Biochemist: The target is a YhcG N-terminal domain-containing protein: MKKTKNKSKALTTSAGKEPAKTGALFKDVRSMIEEARLAVAVTVNAGLTMLYWKVGKRIYQEILQRDRAEYGAQIVSSLGRQLSIEYGNGFAEKNLRRMIQFAEIYHDEKIVVSLIRQLRSIA

The starting antibody Fv, with heavy (HC) and light (LC) chains each numbered sequentially, is: VH: QVQLVQSGAEVKKPGASVKVSCKASGYTITSYDMNWMRQAPGQGLEWMGWISHYLGATTYADKFQGRVTFTLDTSISTAYMELSRLRSDDTAVYYCARPGTRGSALAYWGQGTLVTVSS VL: DVVMTQSPLSLPVTLGQPASISCRSSQSVLLFNVLNLLHWYLQKPGQSPQLLIYLASHRASGVPDRFSGSGSGTDFTLKISRVEAEDVGVYYCMQNLESPYTFGQGTKLEIK

This is the structural model for those sequences.
């Protein structure tokens, strides 16, 4: 799946005798393309939201299992260093702490699913 | 029921230190971070930082870095804020606060501790 | 730092009339494209702040339904549909997405 923005091909010529008919077709097709692109973006954002929560939840559970302050600070820092090398700054320590906070705020997966559904209906 | 009860008012001279306590009841103090705020007379609220036992971390607002220390004594369910090298503009009411179960908002606040710094 | 700017700073209101308070952040407070980490507090005279609205739009327990919050990203609004005498105090918005966590300047609501 491409992650980069693609240039849409511009309609460069009018095909008929009446530019308004070509213009109306162009606007309709452009609207269809833009609606589909928005729907895809909303779906991707919803999936990323669930991912961030799951990552935060798993780290939060790991920290609680050990119940040691020094372990918690060390594991988040170490994991952020490793993940940012492979997946970029979106998974650096700062964002891992935000993901932990997200999971700490919302303990129940059902609540997160509800929030994600609300996100999709707003778009 | 969650309660945060703070130590009493203090009067200090410039250059001294103050240690404000915040005793937690109704929950396990290490289950939620403890935030510290202050409010100068007639002014707005200012966040000073937070402490989390389970993460082993403290975060101090840059303005207070090097002058403030947050600690926990889990045996008596009490959080502490110590501010050193006090100045007259440190005169404020100091609050501890904890997030609610849902959301990250600070839902439970202590009653406040007035610290007066005067020469 | 994220600057939280409230408007107005002083809000005299006639009892029973609506009130509206604006809060703008210098950058988005939207966490992971879903959660607005923007909260509203009321500080009544002589009291600690109390939570009114969390995550931009959710009423805290015990908060009357005449209070509502809306907005996303950088622009947020607190509304009181009919102001009552007990609503007097200073209203603060607060963000806790980015350290340092920051408050708006406060809006003092008074009865005319």
């Amino acid at each position: 799946m491409k992650k980069t923005k693609n240039k849409s091909k511009a309609l460069t010529t009018s095909a008929g005798k009446e530019p308004a008919k070509t213009g109306a077709l162009f606007k309709d097709v452009r609207s269809m393309i833009e609606e589909a692109r928005l729907a895809v973006a909303v779906t991707v954002n919803a999936g990323l939201t669930m991912l961030y929560w799951k990552v935060g939840k798993r780290i939060y559970q790991e920290i609680l299992q050990r119940d040691r302050a020094e372990y918690g600070a060390q594991i988040v820092s170490s994991l952020g260093r490793q993940l940012s090398i492979e997946y970029g700054n979106g998974f650096a320590e700062k964002n891992l702490r935000r993901m932990i906070q997200f999971a700490e705020i919302y303990h129940d997966e059902k609540i997160v699913v509800s929030l994600i559904r609300q996100l999709r209906s707003i778009a | 029921q969650v309660q945060l009860v703070q130590s009493g008012a203090e009067v200090k001279k410039p250059g001294a230190s103050v240690k404000v306590s915040c005793k937690a009841s109704g929950y396990t103090i290490t289950s939620y971070d403890m935030n510290w705020m202050r409010q100068a007379p007639g002014q707005g609220l200012e966040w000073m930082g937070w402490i989390s036992h389970y993460l082993g971390a403290t975060t101090y607002a840059d303005k207070f870095q090097g002058r403030v220390t947050f600690t926990l004594d889990t045996s008596i369910s009490t959080a502490y804020m110590e501010l050193s090298r006090l100045r007259s503009d440190d005169t404020a009411v100091y609050y501890c606060a904890r997030p609610g179960t849902r959301g990250s908002a600070l839902a439970y606040w202590g009653q406040g501790t007035l610290v007066t710094v005067s020469s | 730092d994220v600057v939280m700017t409230q408007s107005p700073l002083s809000l005299p209101v006639t009892l029973g009339q609506p009130a509206s308070i604006s809060c703008r952040s210098s950058q988005s407070v939207l966490l992971f494209n879903v959660l607005n980490l923007l909260h509203w507090y009321l500080q009544k005279p002589g009291q600690s702040p109390q939570l009114l609205i969390y995550l931009a739009s959710h009423r805290a327990s015990g908060v009357p339904d005449r209070f509502s919050g809306s907005g996303s990203g950088t622009d947020f609004t607190l509304k009181i549909s009919r102001v009552e005498a007990e609503d007097v105090g200073v209203y603060y918005c607060m963000q806790n997405l980015e350290s340092p966590y920051t408050f708006g300047q406060g809006t003092k609501l008074e009865i005319k």

Structural biologist: Every structure and binding effect we discuss is computed, not measured.

Biochemist: What do HC tyrosine 54 to histidine and LC leucine 35 to phenylalanine do to binding?

Structural biologist: Predicted binding weakens. The tyrosine lies against target Tyr60 and Glu104, the leucine against target Phe102 and Tyr106. The variant cannot be placed reliably, so its contacts are unknown.

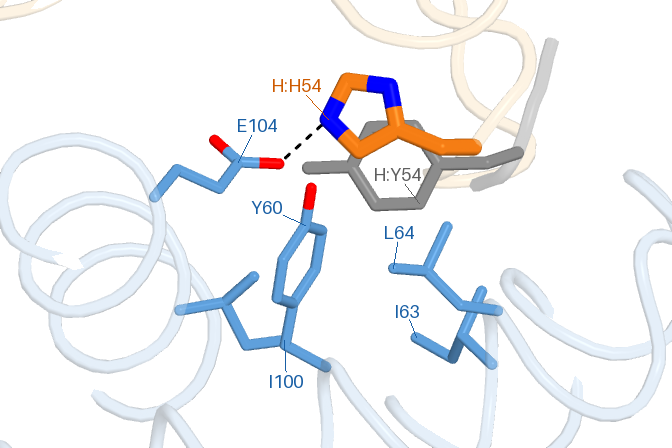
HC tyrosine 54 to histidine, old side chain gray and new orange, with target residues including Tyr60 and Glu104 in blue. Here and below, any dashes link polar atoms that lie close in one sampled model; a bond that most other predictions lack is treated as absent in the text.

Biochemist: Is HC glycine 56 to methionine with LC asparagine 96 to histidine a downgrade?

Structural biologist: Yes, a predicted downgrade. The glycine forms a backbone hydrogen bond with target Ala69, while the asparagine grazes target Gln101. Larger residues might crowd these spots, but no dependable structure confirms that.

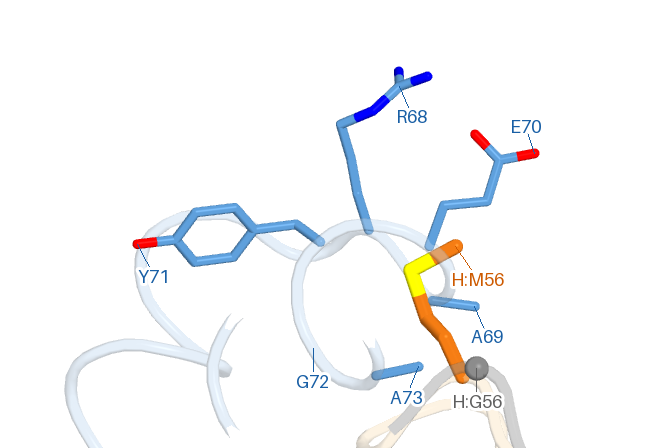
HC glycine 56 to methionine, overlaid on the earlier pose, near target Ala69.

Biochemist: What happens to affinity with HC tyrosine 54 to valine, LC leucine 35 to tryptophan and LC tyrosine 101 to isoleucine?

Structural biologist: Computed affinity falls. Valine may be too short to reach target Tyr60, and tryptophan too bulky beside target Phe102, though the new arrangement is uncertain. The original LC Tyr101 only brushes target Gln101.

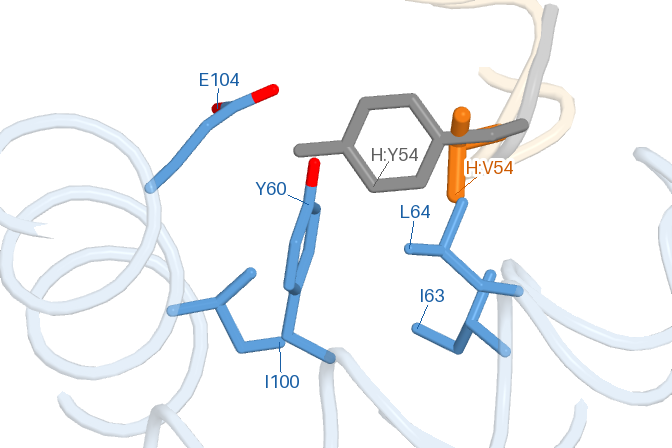
HC tyrosine 54 to valine, overlaid on the earlier pose, near target Tyr60 and Glu104.

Biochemist: Do LC leucine 31 to phenylalanine and LC asparagine 96 to serine make it stickier?

Structural biologist: No, it is predicted to be less sticky, so the start remains the working design. The old residues lightly touch target Arg98, Phe102 and Gln101. Without a trustworthy new pose, contacts don't explain the loss.

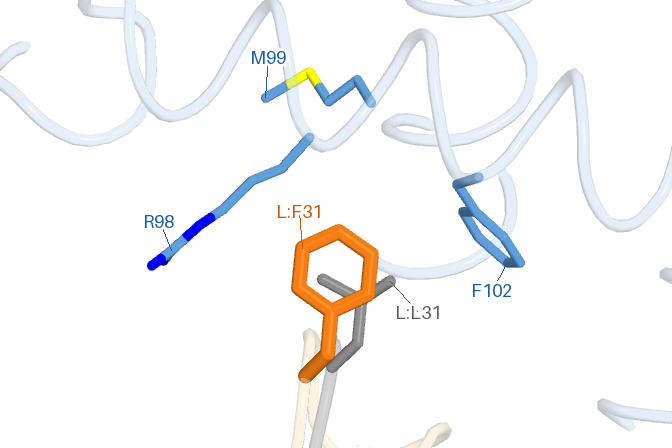
LC leucine 31 to phenylalanine beside target Arg98, Met99 and Phe102.

Biochemist: What follows from HC serine 31 to histidine and HC alanine 107 to serine?

Structural biologist: Modelled binding strengthens, and this becomes the working design. Where serine skims target Tyr60 and Glu104, the longer histidine hydrogen-bonds to target Asp67. HC position 107 has no lasting contact either way. Elsewhere, HC Thr101 and Arg102 gain contacts while LC Leu55 leaves target Tyr106, so histidine cannot take sole credit.

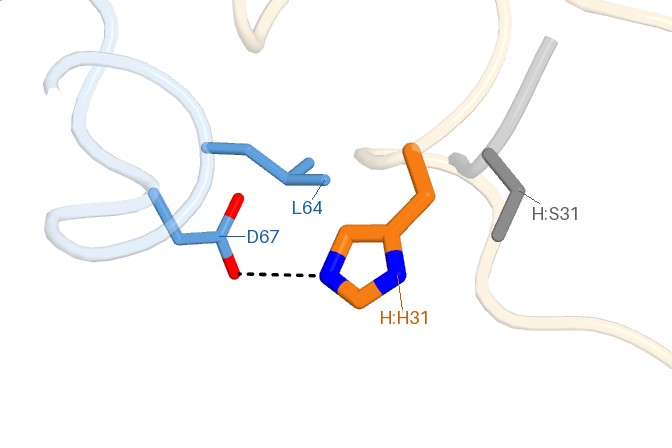
HC serine 31 to histidine beside target Leu64 and Asp67.

Biochemist: Is HC glycine 103 to glutamine with LC leucine 31 to phenylalanine a step down?

Structural biologist: Yes, a large predicted one. The glycine has a backbone hydrogen bond to target Gln101, and the leucine now rests on target Arg98 and Phe102. The variant's placement is too uncertain to say what replaces them.

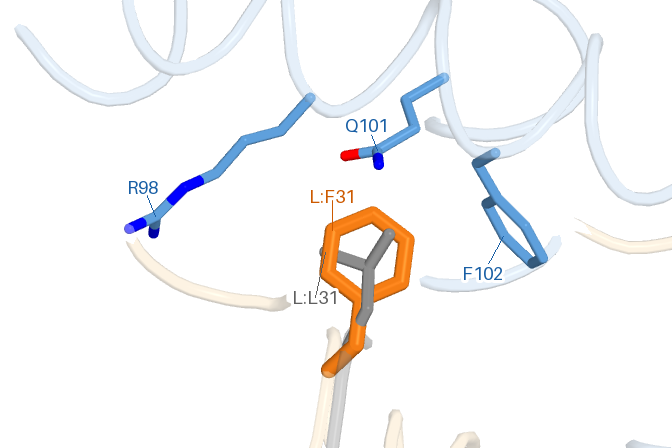
LC leucine 31 to phenylalanine beside target Arg98, Gln101 and Phe102.

Biochemist: How does affinity respond to HC arginine 102 to glycine, HC glycine 103 to glutamine and LC leucine 97 to tyrosine?

Structural biologist: Predicted affinity falls. The arginine's hydrogen bond to target Tyr60 and packing against Tyr60 and Glu104 disappear, as does the bond to target Gln101. The tyrosine adds a hydrogen bond to target Arg98, apparently too little compensation.

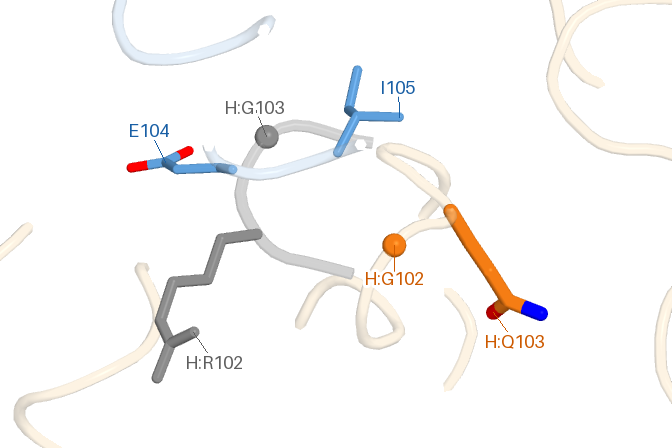
HC arginine 102 to glycine and glycine 103 to glutamine near target Glu104 and Ile105, with the old binder overlaid on the new pose.

Biochemist: Is it stickier with HC aspartate 33 to arginine, HC glycine 103 to glutamine and LC leucine 35 to valine?

Structural biologist: Yes, it is predicted to be, and all three carry forward. The aspartate has no stable partner, whereas arginine forms a salt bridge with target Glu104. The glutamine gives up the bond to target Gln101, and valine keeps target Tyr106 but loses Phe102 and Ile105. Matching the target's negative charge plausibly outweighs those losses, though no edit is isolated.

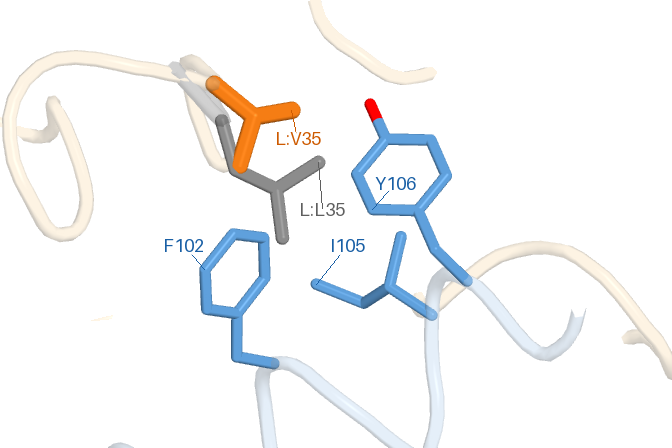
LC leucine 35 to valine beside target Phe102, Ile105 and Tyr106.

Biochemist: What effect do HC alanine 105 to serine and LC leucine 31 to phenylalanine have?

Structural biologist: Computed binding strengthens, and both join the working design. The ring keeps leucine's contacts with target Arg98 and Phe102 and spreads onto Gln101 and Ile105. HC position 105 still makes no steady contact, and LC Glu98 loses its salt bridge to target Lys94. Broader coverage of the helix may help, but this phenylalanine also appears in two weaker predictions, so its context probably matters.

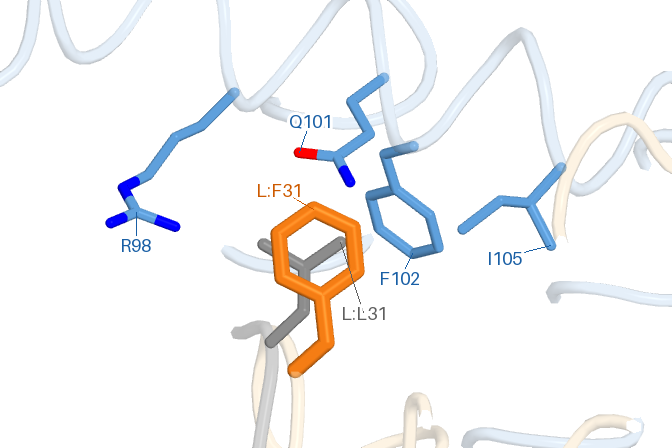
LC leucine 31 to phenylalanine beside target Arg98, Gln101, Phe102 and Ile105.

Biochemist: Should HC histidine 53 to glutamine with LC leucine 97 to tyrosine count as a downgrade?

Structural biologist: No, a predicted upgrade, and both stay. Like histidine, glutamine hydrogen-bonds to the backbone of target Asp67, but it also bonds to that side chain and rests against Ala69. Its flexible amide seems suited to this loop. Tyrosine turns a glancing contact with target Arg98 into a backbone hydrogen bond, although LC Glu98 loses its salt bridge there.

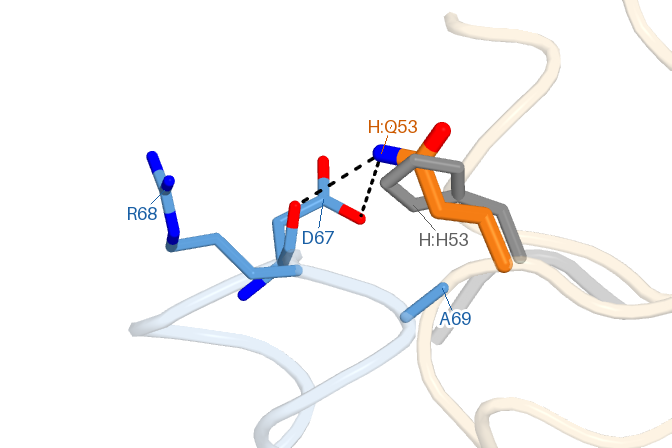
HC histidine 53 to glutamine beside target Asp67, Arg68 and Ala69.

Biochemist: What happens to affinity with HC tyrosine 54 to alanine and HC serine 104 to tyrosine?

Structural biologist: Modelled affinity drops. HC Tyr54 nestles against target Tyr60, Ile63 and Leu64 and hydrogen-bonds to Glu104, while alanine manages only faint contacts. The new HC Tyr104 keeps serine's contact with target Ile105 and adds a hydrogen bond to Gln101, seemingly without making up for the missing ring.

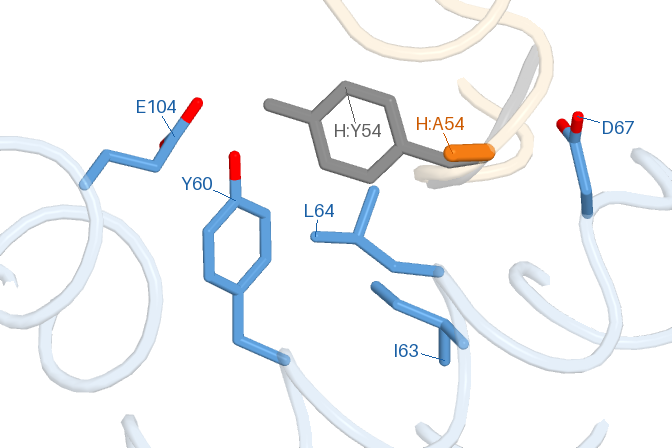
HC tyrosine 54 to alanine beside target Tyr60, Ile63, Leu64 and Glu104.

Biochemist: Would HC tyrosine 54 to methionine, HC glycine 56 to glutamine and HC threonine 101 to alanine make it stickier?

Structural biologist: No, it is expected to be far less sticky. Of tyrosine's partners, methionine retains only target Tyr60. Glutamine gains hydrogen bonds to the target backbone at Ile63 and Arg66, and HC position 101 stays peripheral. Meanwhile HC Thr30 and His31 lose their bonds to target Asp67, which may deepen the loss.

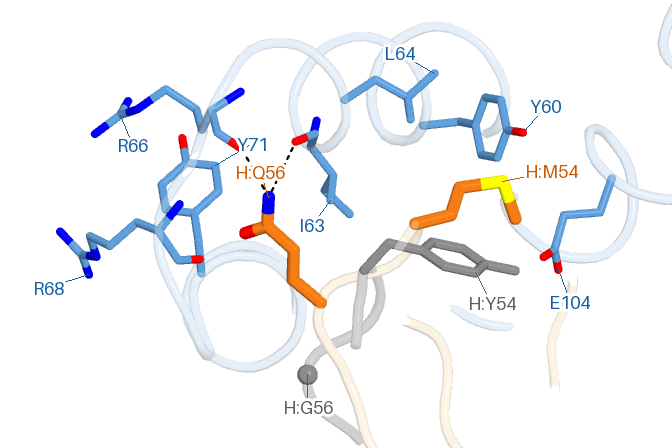
HC tyrosine 54 to methionine and glycine 56 to glutamine near target Tyr60, Ile63 and Arg66.

Biochemist: What do HC arginine 33 to aspartate and LC tyrosine 97 to leucine do?

Structural biologist: Predicted binding becomes much weaker. These reversions remove the residues bonding to target Glu104 and Arg98. Aspartate could repel Glu104, but no reliable pose emerges to show it.

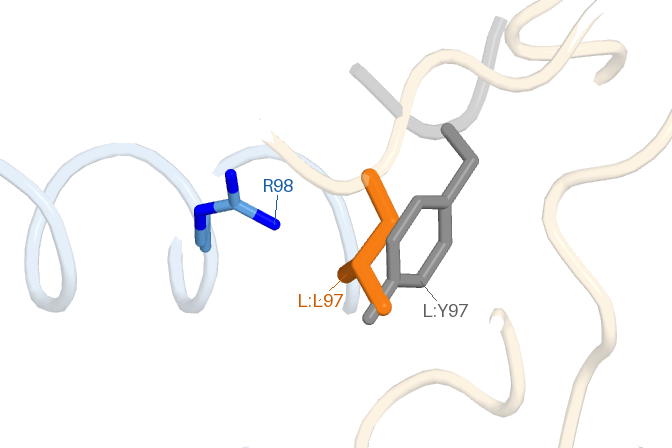
LC tyrosine 97 to leucine beside target Arg98.

Biochemist: Is LC phenylalanine 31 to valine with LC tyrosine 97 to tryptophan a downgrade?

Structural biologist: Yes, a large one in the prediction. Valine loses all the ring's packing along the target helix, while tryptophan preserves the backbone bond to target Arg98. That points toward valine, although HC His31 and Gln53 also lose bonds to target Asp67.

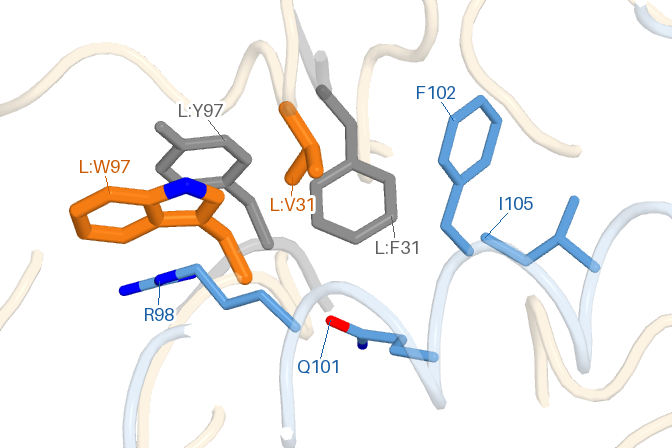
LC phenylalanine 31 to valine and tyrosine 97 to tryptophan near target Arg98 and Phe102.

Biochemist: Where does affinity go with LC phenylalanine 32 to tyrosine and LC valine 34 to tyrosine?

Structural biologist: Computed affinity falls. LC Tyr32 keeps the same target partners: Tyr52, Arg98, Met99 and Phe102. LC Tyr34 keeps target Leu119 and trades Phe102 for Thr49, Leu115 and Ile116. Contacts alone don't explain this, though burying hydroxyls among greasy residues may be costly.

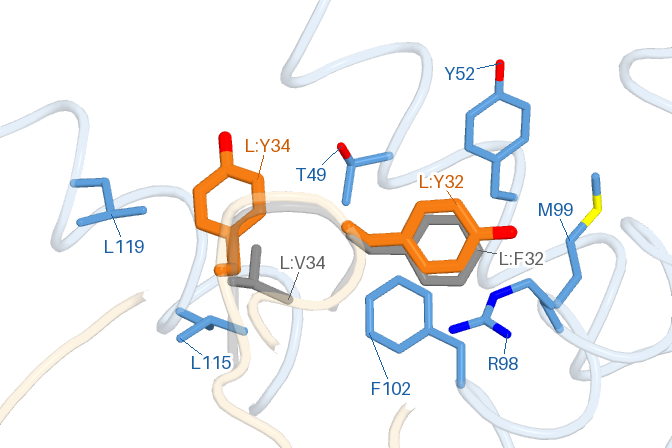
LC phenylalanine 32 and valine 34, each to tyrosine, near target Tyr52, Phe102 and Leu115.

Biochemist: Is it stickier with HC arginine 33 to asparagine and HC leucine 55 to threonine?

Structural biologist: No, it is predicted to be much less sticky. Neutral asparagine cannot form the salt bridge to target Glu104. The leucine lies against target Ile63 and Ile100, with a backbone bond to Ala73. Smaller, polar threonine may fit poorly there, but the variant's pose is unresolved.

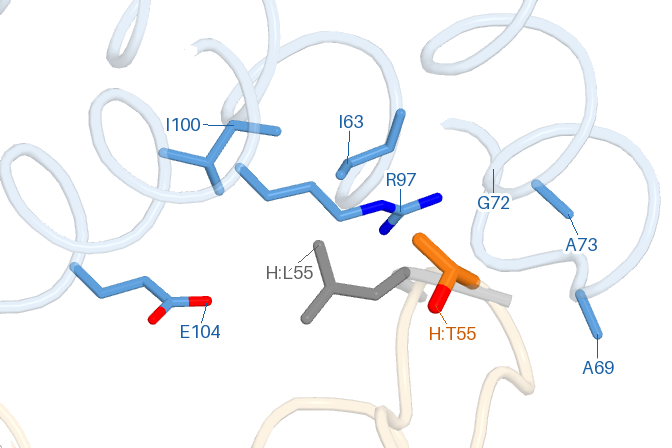
HC leucine 55 to threonine, overlaid on the earlier pose, near target Ile63, Ala73 and Ile100.

Biochemist: Which design comes out best?

Structural biologist: The working design, with HC His31, Arg33, Gln53, Gln103, Ser105 and Ser107, and LC Phe31, Val35 and Tyr97. It has a confidently modelled interface and is predicted to bind far better than the start: VH: QVQLVQSGAEVKKPGASVKVSCKASGYTITHYRMNWMRQAPGQGLEWMGWISQYLGATTYADKFQGRVTFTLDTSISTAYMELSRLRSDDTAVYYCARPGTRQSSLSYWGQGTLVTVSS VL: DVVMTQSPLSLPVTLGQPASISCRSSQSVLFFNVVNLLHWYLQKPGQSPQLLIYLASHRASGVPDRFSGSGSGTDFTLKISRVEAEDVGVYYCMQNYESPYTFGQGTKLEIK

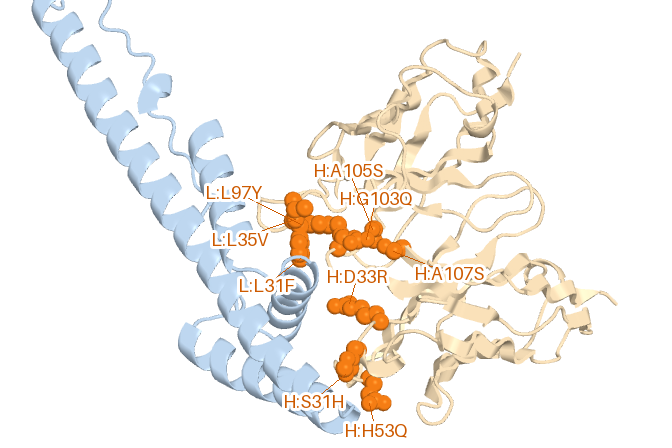
The final complex, target pale blue and binder pale orange, with side chains that differ from the start as orange spheres.

Biochemist: So what does this target want?

Structural biologist: The predictions favor hydrogen-bonding side chains at HC 30, 31 and 53 around target Asp67, and a positive charge at HC 33 facing target Glu104. They favor tyrosine at HC 54, which both packs and hydrogen-bonds, and leucine at HC 55 against the target's isoleucines.

Around target Phe102 and Tyr106, they favor phenylalanines at LC 31 and 32 and compact hydrophobic residues at LC 34 and 35, with LC Tyr97 making a backbone bond to target Arg98.

They disfavor designs that replace HC Tyr54, remove the HC Arg33 charge, shrink LC Phe31 or put aromatics at LC 34 or 35. Since the edits always come in groups, each single-position preference remains an inference.